A tryptophan in a loop is the landmark of this site, which also offers a leucine-proline patch and a scattering of charged side chains. The target is a bacterial DUF192 domain-containing protein, and the binder is a helical minibinder of 69 residues with a C-terminal tail.

Target sequence: MLLILVPALCGCASDDYPAAATSTVSSSLPQKVVFRSAGGDTVLTVEVADTSAGRARGLMGRTSLDAENGMIFVWQLPVREEFWMKDTLIPLSIAFISVDGAIIDIQDMEPETVISHVPPQPYIMAIEANQGYFEQHGIRIGDRAELTGGA

Starting binder: MSEEAEEILEALERGEFDEDTERETLVALVNEYRENPTDSEADREFGRRLFAAIEEYNYRYEGGGYRRQ

Co-folded model of the target and the binder:
């Protein structure tokens, strides 16, 4: 039993099956980002990283991320934080969101690299998804992104 | 932006708040700024001043900065 606590610490919460059959389930339901593009809206189911420790950990160590899942990094004040892919095993793309709710930059990030990824302006949210997700859905710089249920 | 927000930002620029109150006040102003579409020169100038105040807060206290994911 004691050894099982260690696996349960990391394994279940981040890339599992949180969007059950009904949208009216409890307040601990996964959050969603709505991207508003010229071609229509796209929805990504996200884990929220809104603490220093959670943002530093990010998606490190994950061996997979479902195509419709991602992670949103949230600050209360605009920041100039740098992202990297140290200990991050899957290819990702990142969208940086200004305080106005607009995507100001999108970058592809390669696994296990230590190149710094940062947009040219301050941002208040950043969204990580599988590499190519934004291109696949026609999501571009200038489009809007809104975290729902987290308002 | 509201007249109240302008008065509060002016008080921030004068250094009238302690660290915790300054942070909470900045967060409140950011939230109001995000709720008001900015399309006037006055609103754009307010935004520039607000972001400058945030940059100074972050530099002074280093509580908002991250280096790595």
């Amino acid at each position: 039993m004691l050894l099982i606590l260690v696996p349960a610490l990391c394994g279940c919460a981040s890339d599992d099956y949180p969007a059950a059959a009904t949208s009216t389930v409890s307040s601990s339901l996964p959050q969603k980002v709505v991207f508003r593009s010229a071609g229509g809206d796209t929805v990504l189911t996200v884990e929220v990283a809104d603490t220093s420790a959670g943002r530093a950990r990010g998606l490190m160590g994950r061996t997979s991320l479902d195509a419709e899942n991602g992670m949103i990094f949230v600050w209360q004040l605009p920041v100039r934080e740098e992202f990297w892919m140290k200990d991050t095993l899957i290819p990702l793309s990142i969208a940086f969101i200004s305080v106005d709710g607009a995507i100001i930059d999108i970058q592809d990030m390669e696994p296990e690299t230590v190149i710094s990824h940062v947009p040219p302006q301050p941002y208040i949210m950043a969204i990580e998804a599988n590499q190519g997700y934004f291109e696949q859905h026609g999501i571009r710089i200038g489009d809007r992104a809104e975290l729902t249920g987290g308002a | 932006m509201s007249e109240e927000a302008e008065e509060i930002l002016e008080a921030l620029e004068r250094g009238e708040f302690d660290e915790d109150t300054e942070r909470e006040t900045l967060v409140a102003l950011v939230n109001e700024y995000r709720e008001n579409p900015t399309d006037s020169e006055a609103d754009r100038e307010f935004g520039r001043r607000l972001f400058a105040a945030i940059e100074e807060y972050n530099y002074r206290y280093e509580g908002g900065g991250y280096r790595r994911q």

All structures and binding effects here are computational predictions, and none is a laboratory measurement. Substitutions are always in the binder, and each mutant is built on and compared with the incumbent, the best design so far.

## Mutant 1: V30I

Val30, in the binder's second helix, only grazes target Gln76, Leu77, Pro78, Val99 and Ile124. Honestly, the V30I mutant looks like a wash for predicted binding. Isoleucine packs against target Pro78 and Val99, but one extra carbon apparently adds little. The starting design remains the incumbent.

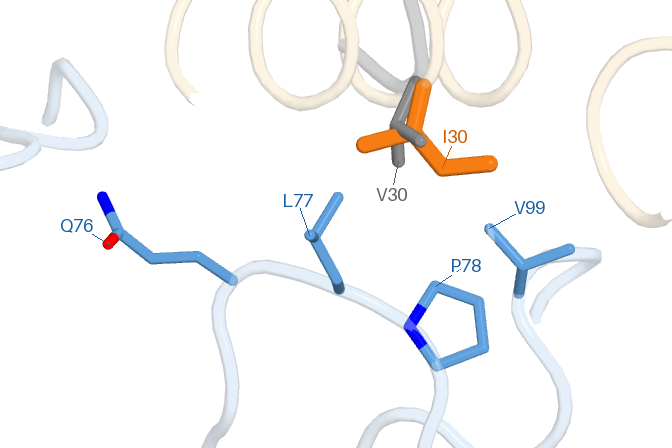
V30I beside target Leu77, Pro78 and Val99, with the old side chain gray, the new one orange and target residues blue. In every panel, a dashed line is a polar contact in that particular model; the text goes by what most predictions agree on, which may be fewer bonds.

## Mutant 2: Y33Q, E55N, Y57F

Binder Tyr33, in helix 2, brushes target Val99 and Asp100. In helix 3, Glu55 forms a salt bridge with target Arg80, and Tyr57 rests on target Leu77. Scoring this trio suggests far poorer binding. No reliable pose emerges, and the mutant is dropped. Neutral asparagine cannot keep the salt bridge, which is one possible cause.

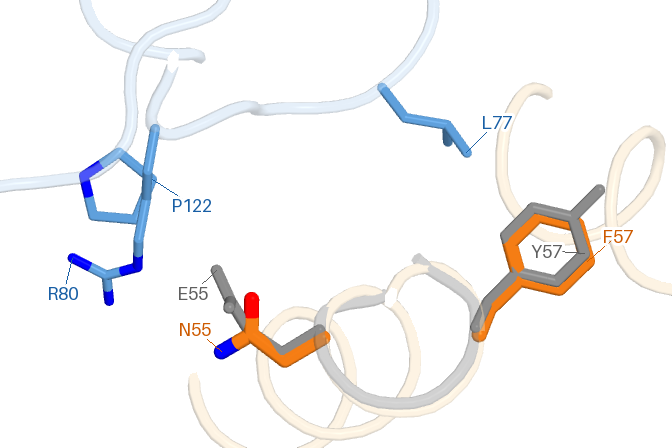
E55N and Y57F overlaid on the earlier pose, near target Leu77, Arg80 and Pro122.

## Mutant 3: R34Y, E55K, Q69L

Binder Arg34, in helix 2, lies against target Val99 and Ile124, Glu55 pairs with target Arg80, and the tail's Gln69 makes a backbone hydrogen bond to target Trp84. With these three substitutions, binding drops, per the model. The pose is uncertain, though lysine facing an arginine plausibly contributes repulsion. The incumbent stays.

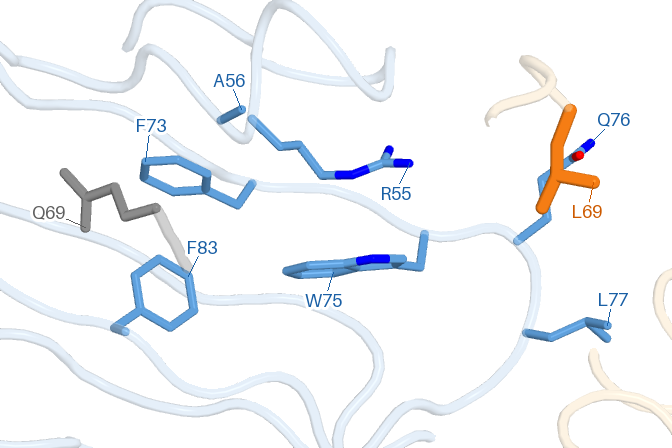
Q69L overlaid on the earlier pose, near target Phe73, Trp75 and Phe83.

## Mutant 4: F51V

Phe51, in the binder's third helix, presses on target Val99. Honestly, the F51V mutant looks like a large improvement in predicted binding. The binder shifts: valine meets target Pro122, as does binder Glu55, and binder Tyr33 settles against target Asp100. The bulky ring may have kept the helices from seating well. F51V is carried forward.

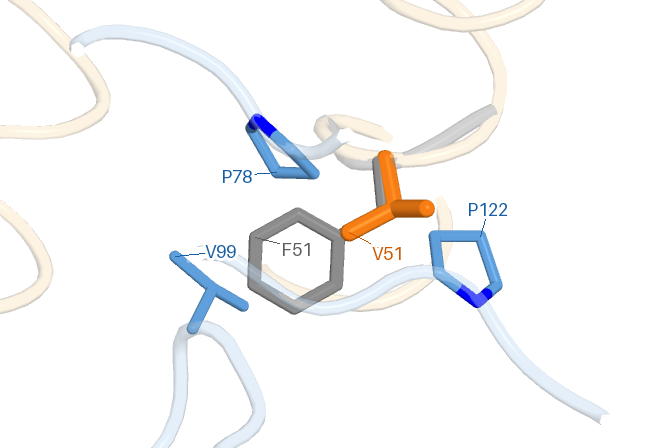
F51V with target Pro78, Val99 and Pro122.

## Mutant 5: I54L, R67A, Q69N

Binder Ile54, in helix 3, covers target Leu77 and Pro78. In the tail, Arg67 leans on target Glu81 and Gln69 on target Phe83. Scoring these substitutions suggests much weaker binding, and the incumbent stands. Without a trustworthy pose, we cannot tell whether reshaping the helix contact or shortening the tail's side chains matters more.

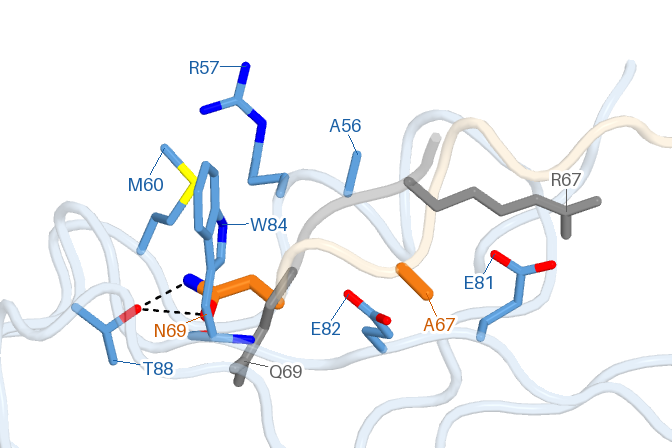
Q69N and R67A near target Met60, Glu81 and Trp84.

## Mutant 6: I54M, E62I

Binder Ile54 again starts on target Leu77 and Pro78, while Glu62, in the loop after helix 3, has no lasting contact. With I54M and E62I, modelled binding falls steeply. Methionine keeps both partners and Ile62 stays clear of the target, but the pose moves and binder Tyr33 loses its hydrogen bond to target Asp100. The patch may prefer isoleucine's particular shape, although E62I could also be responsible. Neither is kept.

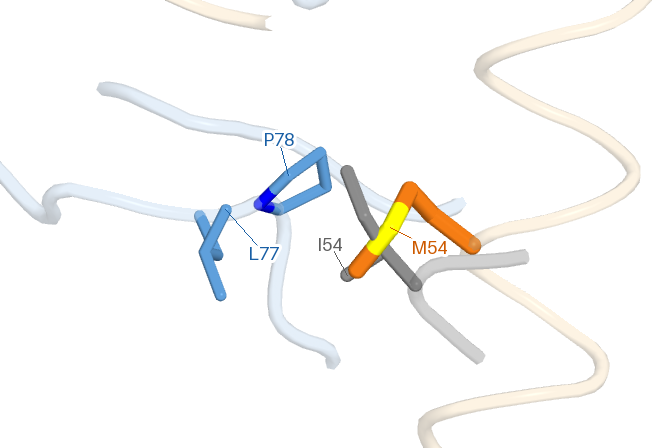
I54M against target Leu77 and Pro78.

## Mutant 7: E55Q, E62I, G63A

Binder Glu55 bridges to target Arg80 and touches target Pro122, while loop residues Glu62 and Gly63 have no steady partners. Honestly, this mutant looks like a long step backward in the predictions. No dependable pose is found, and the incumbent holds. Glutamine keeps glutamate's size without its charge, again hinting that the acid matters, though the altered loop is also a suspect.

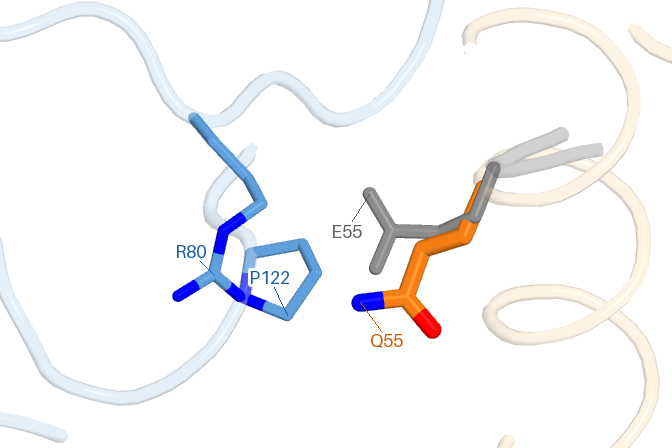
E55Q near target Arg80 and Pro122.

## Mutant 8: Y33K, R68L

Binder Tyr33 contacts target Val99 and hydrogen-bonds to Asp100, and the tail's Arg68 lies on target Trp84. Scoring the pair suggests poorer binding, so it is set aside. Lysine forms a salt bridge with target Asp100. Leucine nestles among target Arg55, Trp75, Glu81 and Phe83, with backbone hydrogen bonds to Glu82 and Trp84. However, the pose shifts and binder Arg34 leaves target Val99 and Ile124, a loss that may outweigh these gains.

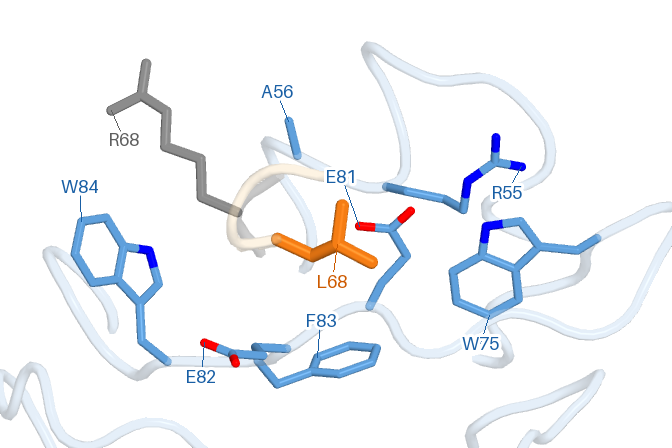
R68L among target Arg55, Trp75, Phe83 and Trp84.

## Mutant 9: R67M, R68L

In the binder's tail, Arg67 touches target Glu81 and Arg68 touches target Trp84. With R67M and R68L, binding rises, per the model. Leucine takes the same pocket and backbone bonds as in mutant 8, and methionine lies on target Glu82, Trp84 and Ser116. In the shifted pose, binder Gln69 gains a backbone bond with target Arg55 and contacts with Met60 and Trp84.

Nonpolar side chains probably suit this aromatic surface and help the tail lie against the target's backbone. The contrast with mutant 8 could reflect Met67, the retained Tyr33, or both. Both substitutions join the incumbent.

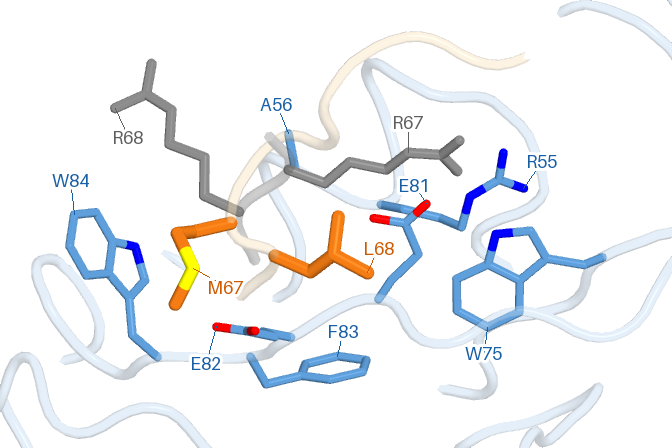
R68L and R67M with target Trp75, Glu82, Phe83 and Trp84.

## Mutant 10: Y33H, Y66K

Binder Tyr33 sits on target Val99 and Asp100, and the tail's Tyr66 skims target Glu81 and Glu82. Honestly, this mutant looks like a step backward for computed binding. Histidine still hydrogen-bonds to target Asp100, and lysine bonds to target Ser52 and Glu81. Yet binder Leu26 loses target Leu77, and Glu55 no longer packs against target Arg80, suggesting that the helices sit less snugly. Both tyrosines stay.

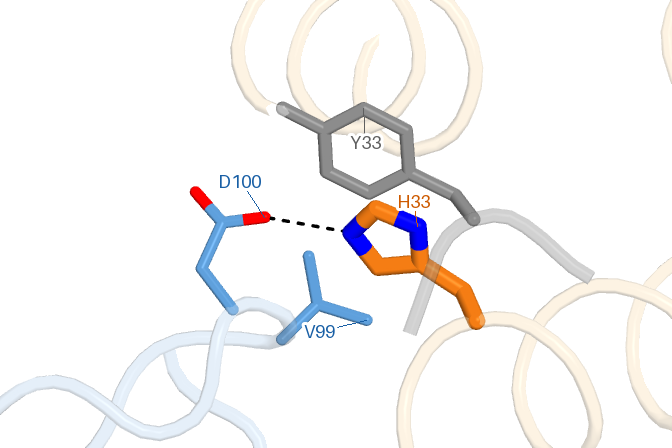
Y33H beside target Val99 and Asp100.

## Mutant 11: R34L, E55R

Binder Arg34 rests on target Val99 and Ile124, while Glu55 engages target Arg80 and Pro122. Scoring R34L with E55R suggests far poorer binding. There is no credible pose to inspect, but placing one arginine opposite another is a likely liability. The incumbent is unchanged.

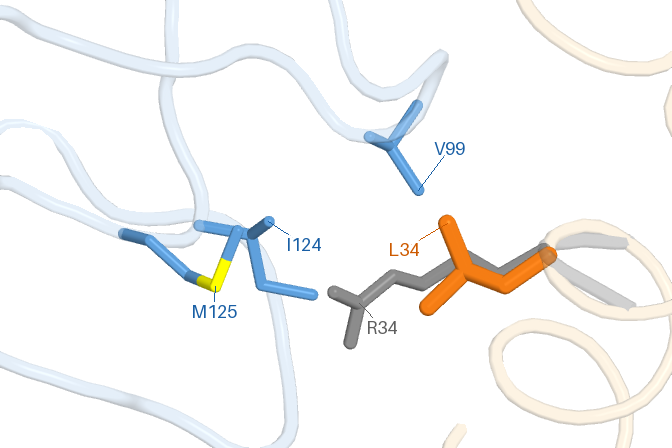
R34L overlaid on the earlier pose, near target Val99, Ile124 and Met125.

## Mutant 12: L26V, G65K, M67H

Binder Leu26, in helix 2, touches target Leu77. In the tail, Gly65 grazes target Glu81, and Met67 covers target Glu82, Trp84 and Ser116. With all three replaced, predicted binding drops sharply. Valine keeps its contact, lysine finds no steady partner, and histidine hydrogen-bonds to target Glu82 and Ser116. Binder Arg23 stops packing on target Leu77, but the contacts hardly explain so large a fall. The mutant is discarded.

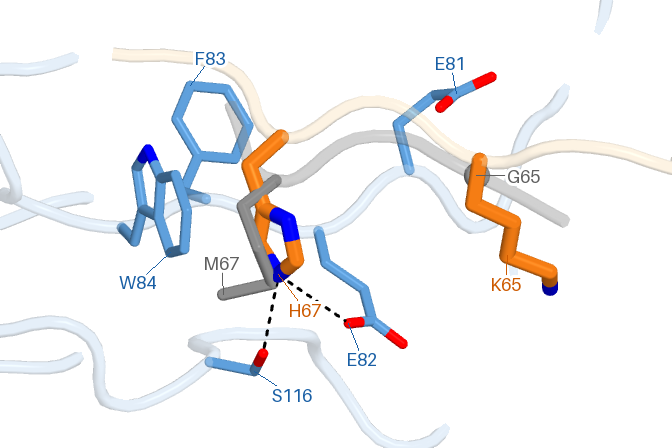
M67H and G65K near target Glu81, Glu82, Trp84 and Ser116.

## Mutant 13: P37R, E55D, E62G

Binder Pro37, in the loop after helix 2, and Glu62 have no steady contacts, while Glu55 engages target Arg80 and Pro122. Honestly, this mutant looks like an improvement in modelled binding. Arg37 forms a salt bridge and a backbone hydrogen bond with target Asp100, despite the like charge of target Arg144 nearby. Aspartate keeps the bridge to target Arg80, and Gly62 stays off the interface. The added charge pair is an attractive explanation, but no substitution is isolated. All three are carried forward.

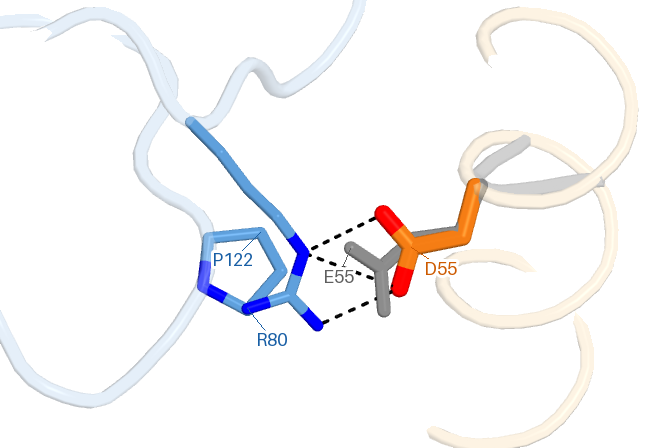
E55D with target Arg80 and Pro122.

## Mutant 14: D20N, V27Q, Y61F

Binder Val27, in helix 2, lies against target Gln76 and Leu77, whereas Asp20 (helix 2) and Tyr61 (helix 3) make no lasting contact. Scoring this set suggests weaker binding. Only the new glutamine touches the target, keeping valine's partners, and binder Arg23 loses its hydrogen bond to target Gln76. A polar amide may be a poor neighbor for the target's leucine. The incumbent stays.

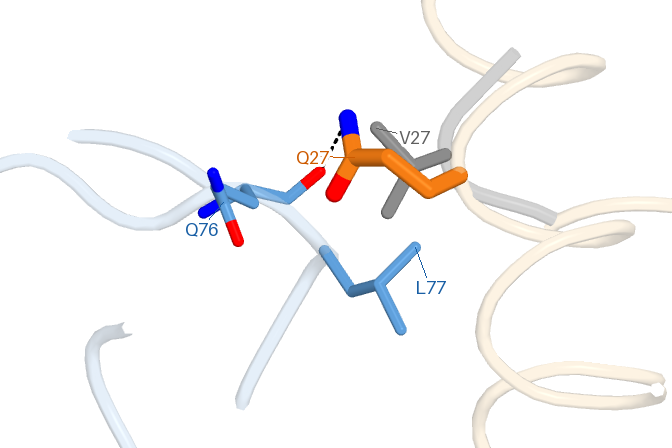
V27Q against target Gln76 and Leu77.

## Mutant 15: V30L, G65L, L68Y

Binder Val30 and Gly65 lie at the fringe of contact, while Leu68 fills the pocket by target Trp75 and Phe83. With these substitutions, binding plunges, per the model. Tyrosine keeps the pocket contacts and adds target Ala56, Leu30 reaches target Leu77 and Val99, and Leu65 finds no partner. Binder Tyr33 and Arg34 both lose their packing on target Val99, so added bulk may be displacing useful neighbors. None is kept.

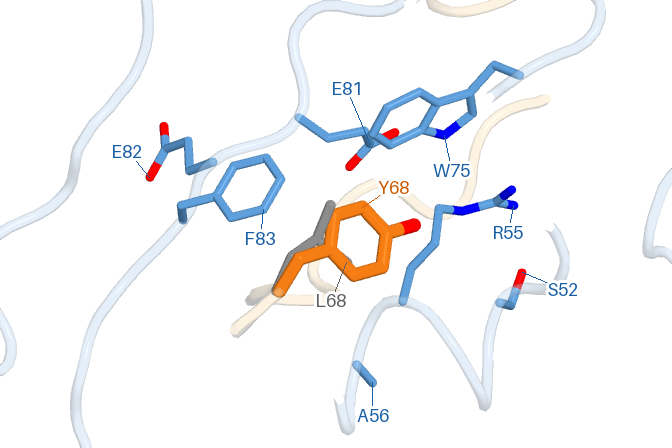
L68Y among target Arg55, Ala56, Trp75 and Phe83.

## Mutant 16: I54L, Q69L

Binder Ile54 covers target Leu77 and Pro78. Gln69 hydrogen-bonds to target Thr88 and the Arg55 backbone, and touches Ala56, Arg57, Met60 and Trp84. Honestly, this mutant looks like a major step backward for predicted binding. Leu54 keeps its partners, but Leu69 moves toward target Phe73, Phe83 and Glu128, and binder Met67 loses its hold on the target. Glutamine's amide may help position the whole tail, though I54L could share the blame. The incumbent stands.

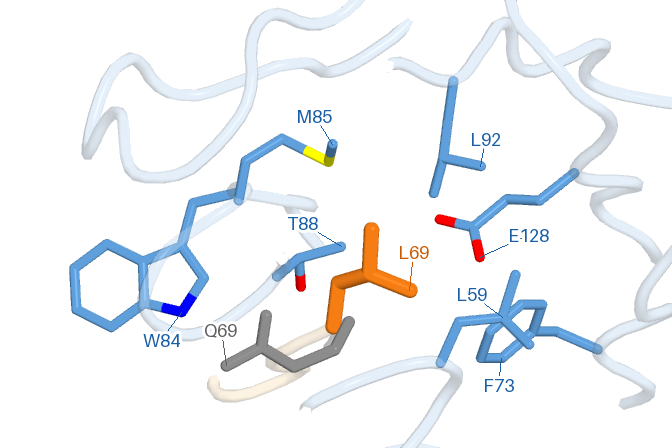
Q69L near target Phe73, Trp84, Thr88 and Glu128.

## What the target asks of a binder

The best design is mutant 13, which carries P37R, F51V, E55D, E62G, R67M and R68L. It is predicted to bind far better than the start, with a confidently modelled interface.

Final binder: MSEEAEEILEALERGEFDEDTERETLVALVNEYRENRTDSEADREFGRRLVAAIDEYNYRYGGGGYMLQ

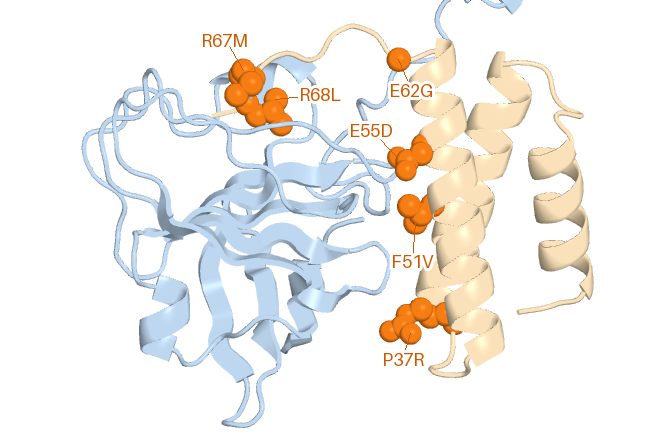
The final complex, with the target pale blue, the binder pale orange and side chains that differ from the start as orange spheres.

On the binder's helices, the predictions favor nonpolar Leu26, Val27 and Ile54 around target Leu77, and a small valine at position 51 against target Pro122, the only gain traced to a single substitution. They favor an acid at binder position 55 opposite target Arg80, and Tyr33, Arg34 and Arg37 around target Val99 and Asp100. In the binder's tail, they favor Met67 on target Trp84, Leu68 between target Trp75 and Phe83, and a polar Gln69 reaching target Thr88.

The predictions disfavor phenylalanine at binder position 51. More tentatively, since these changes only occur in combination, they argue against a neutral or positive residue at 55, leucine or methionine at 54, tyrosine at 68, and leucine or asparagine at 69.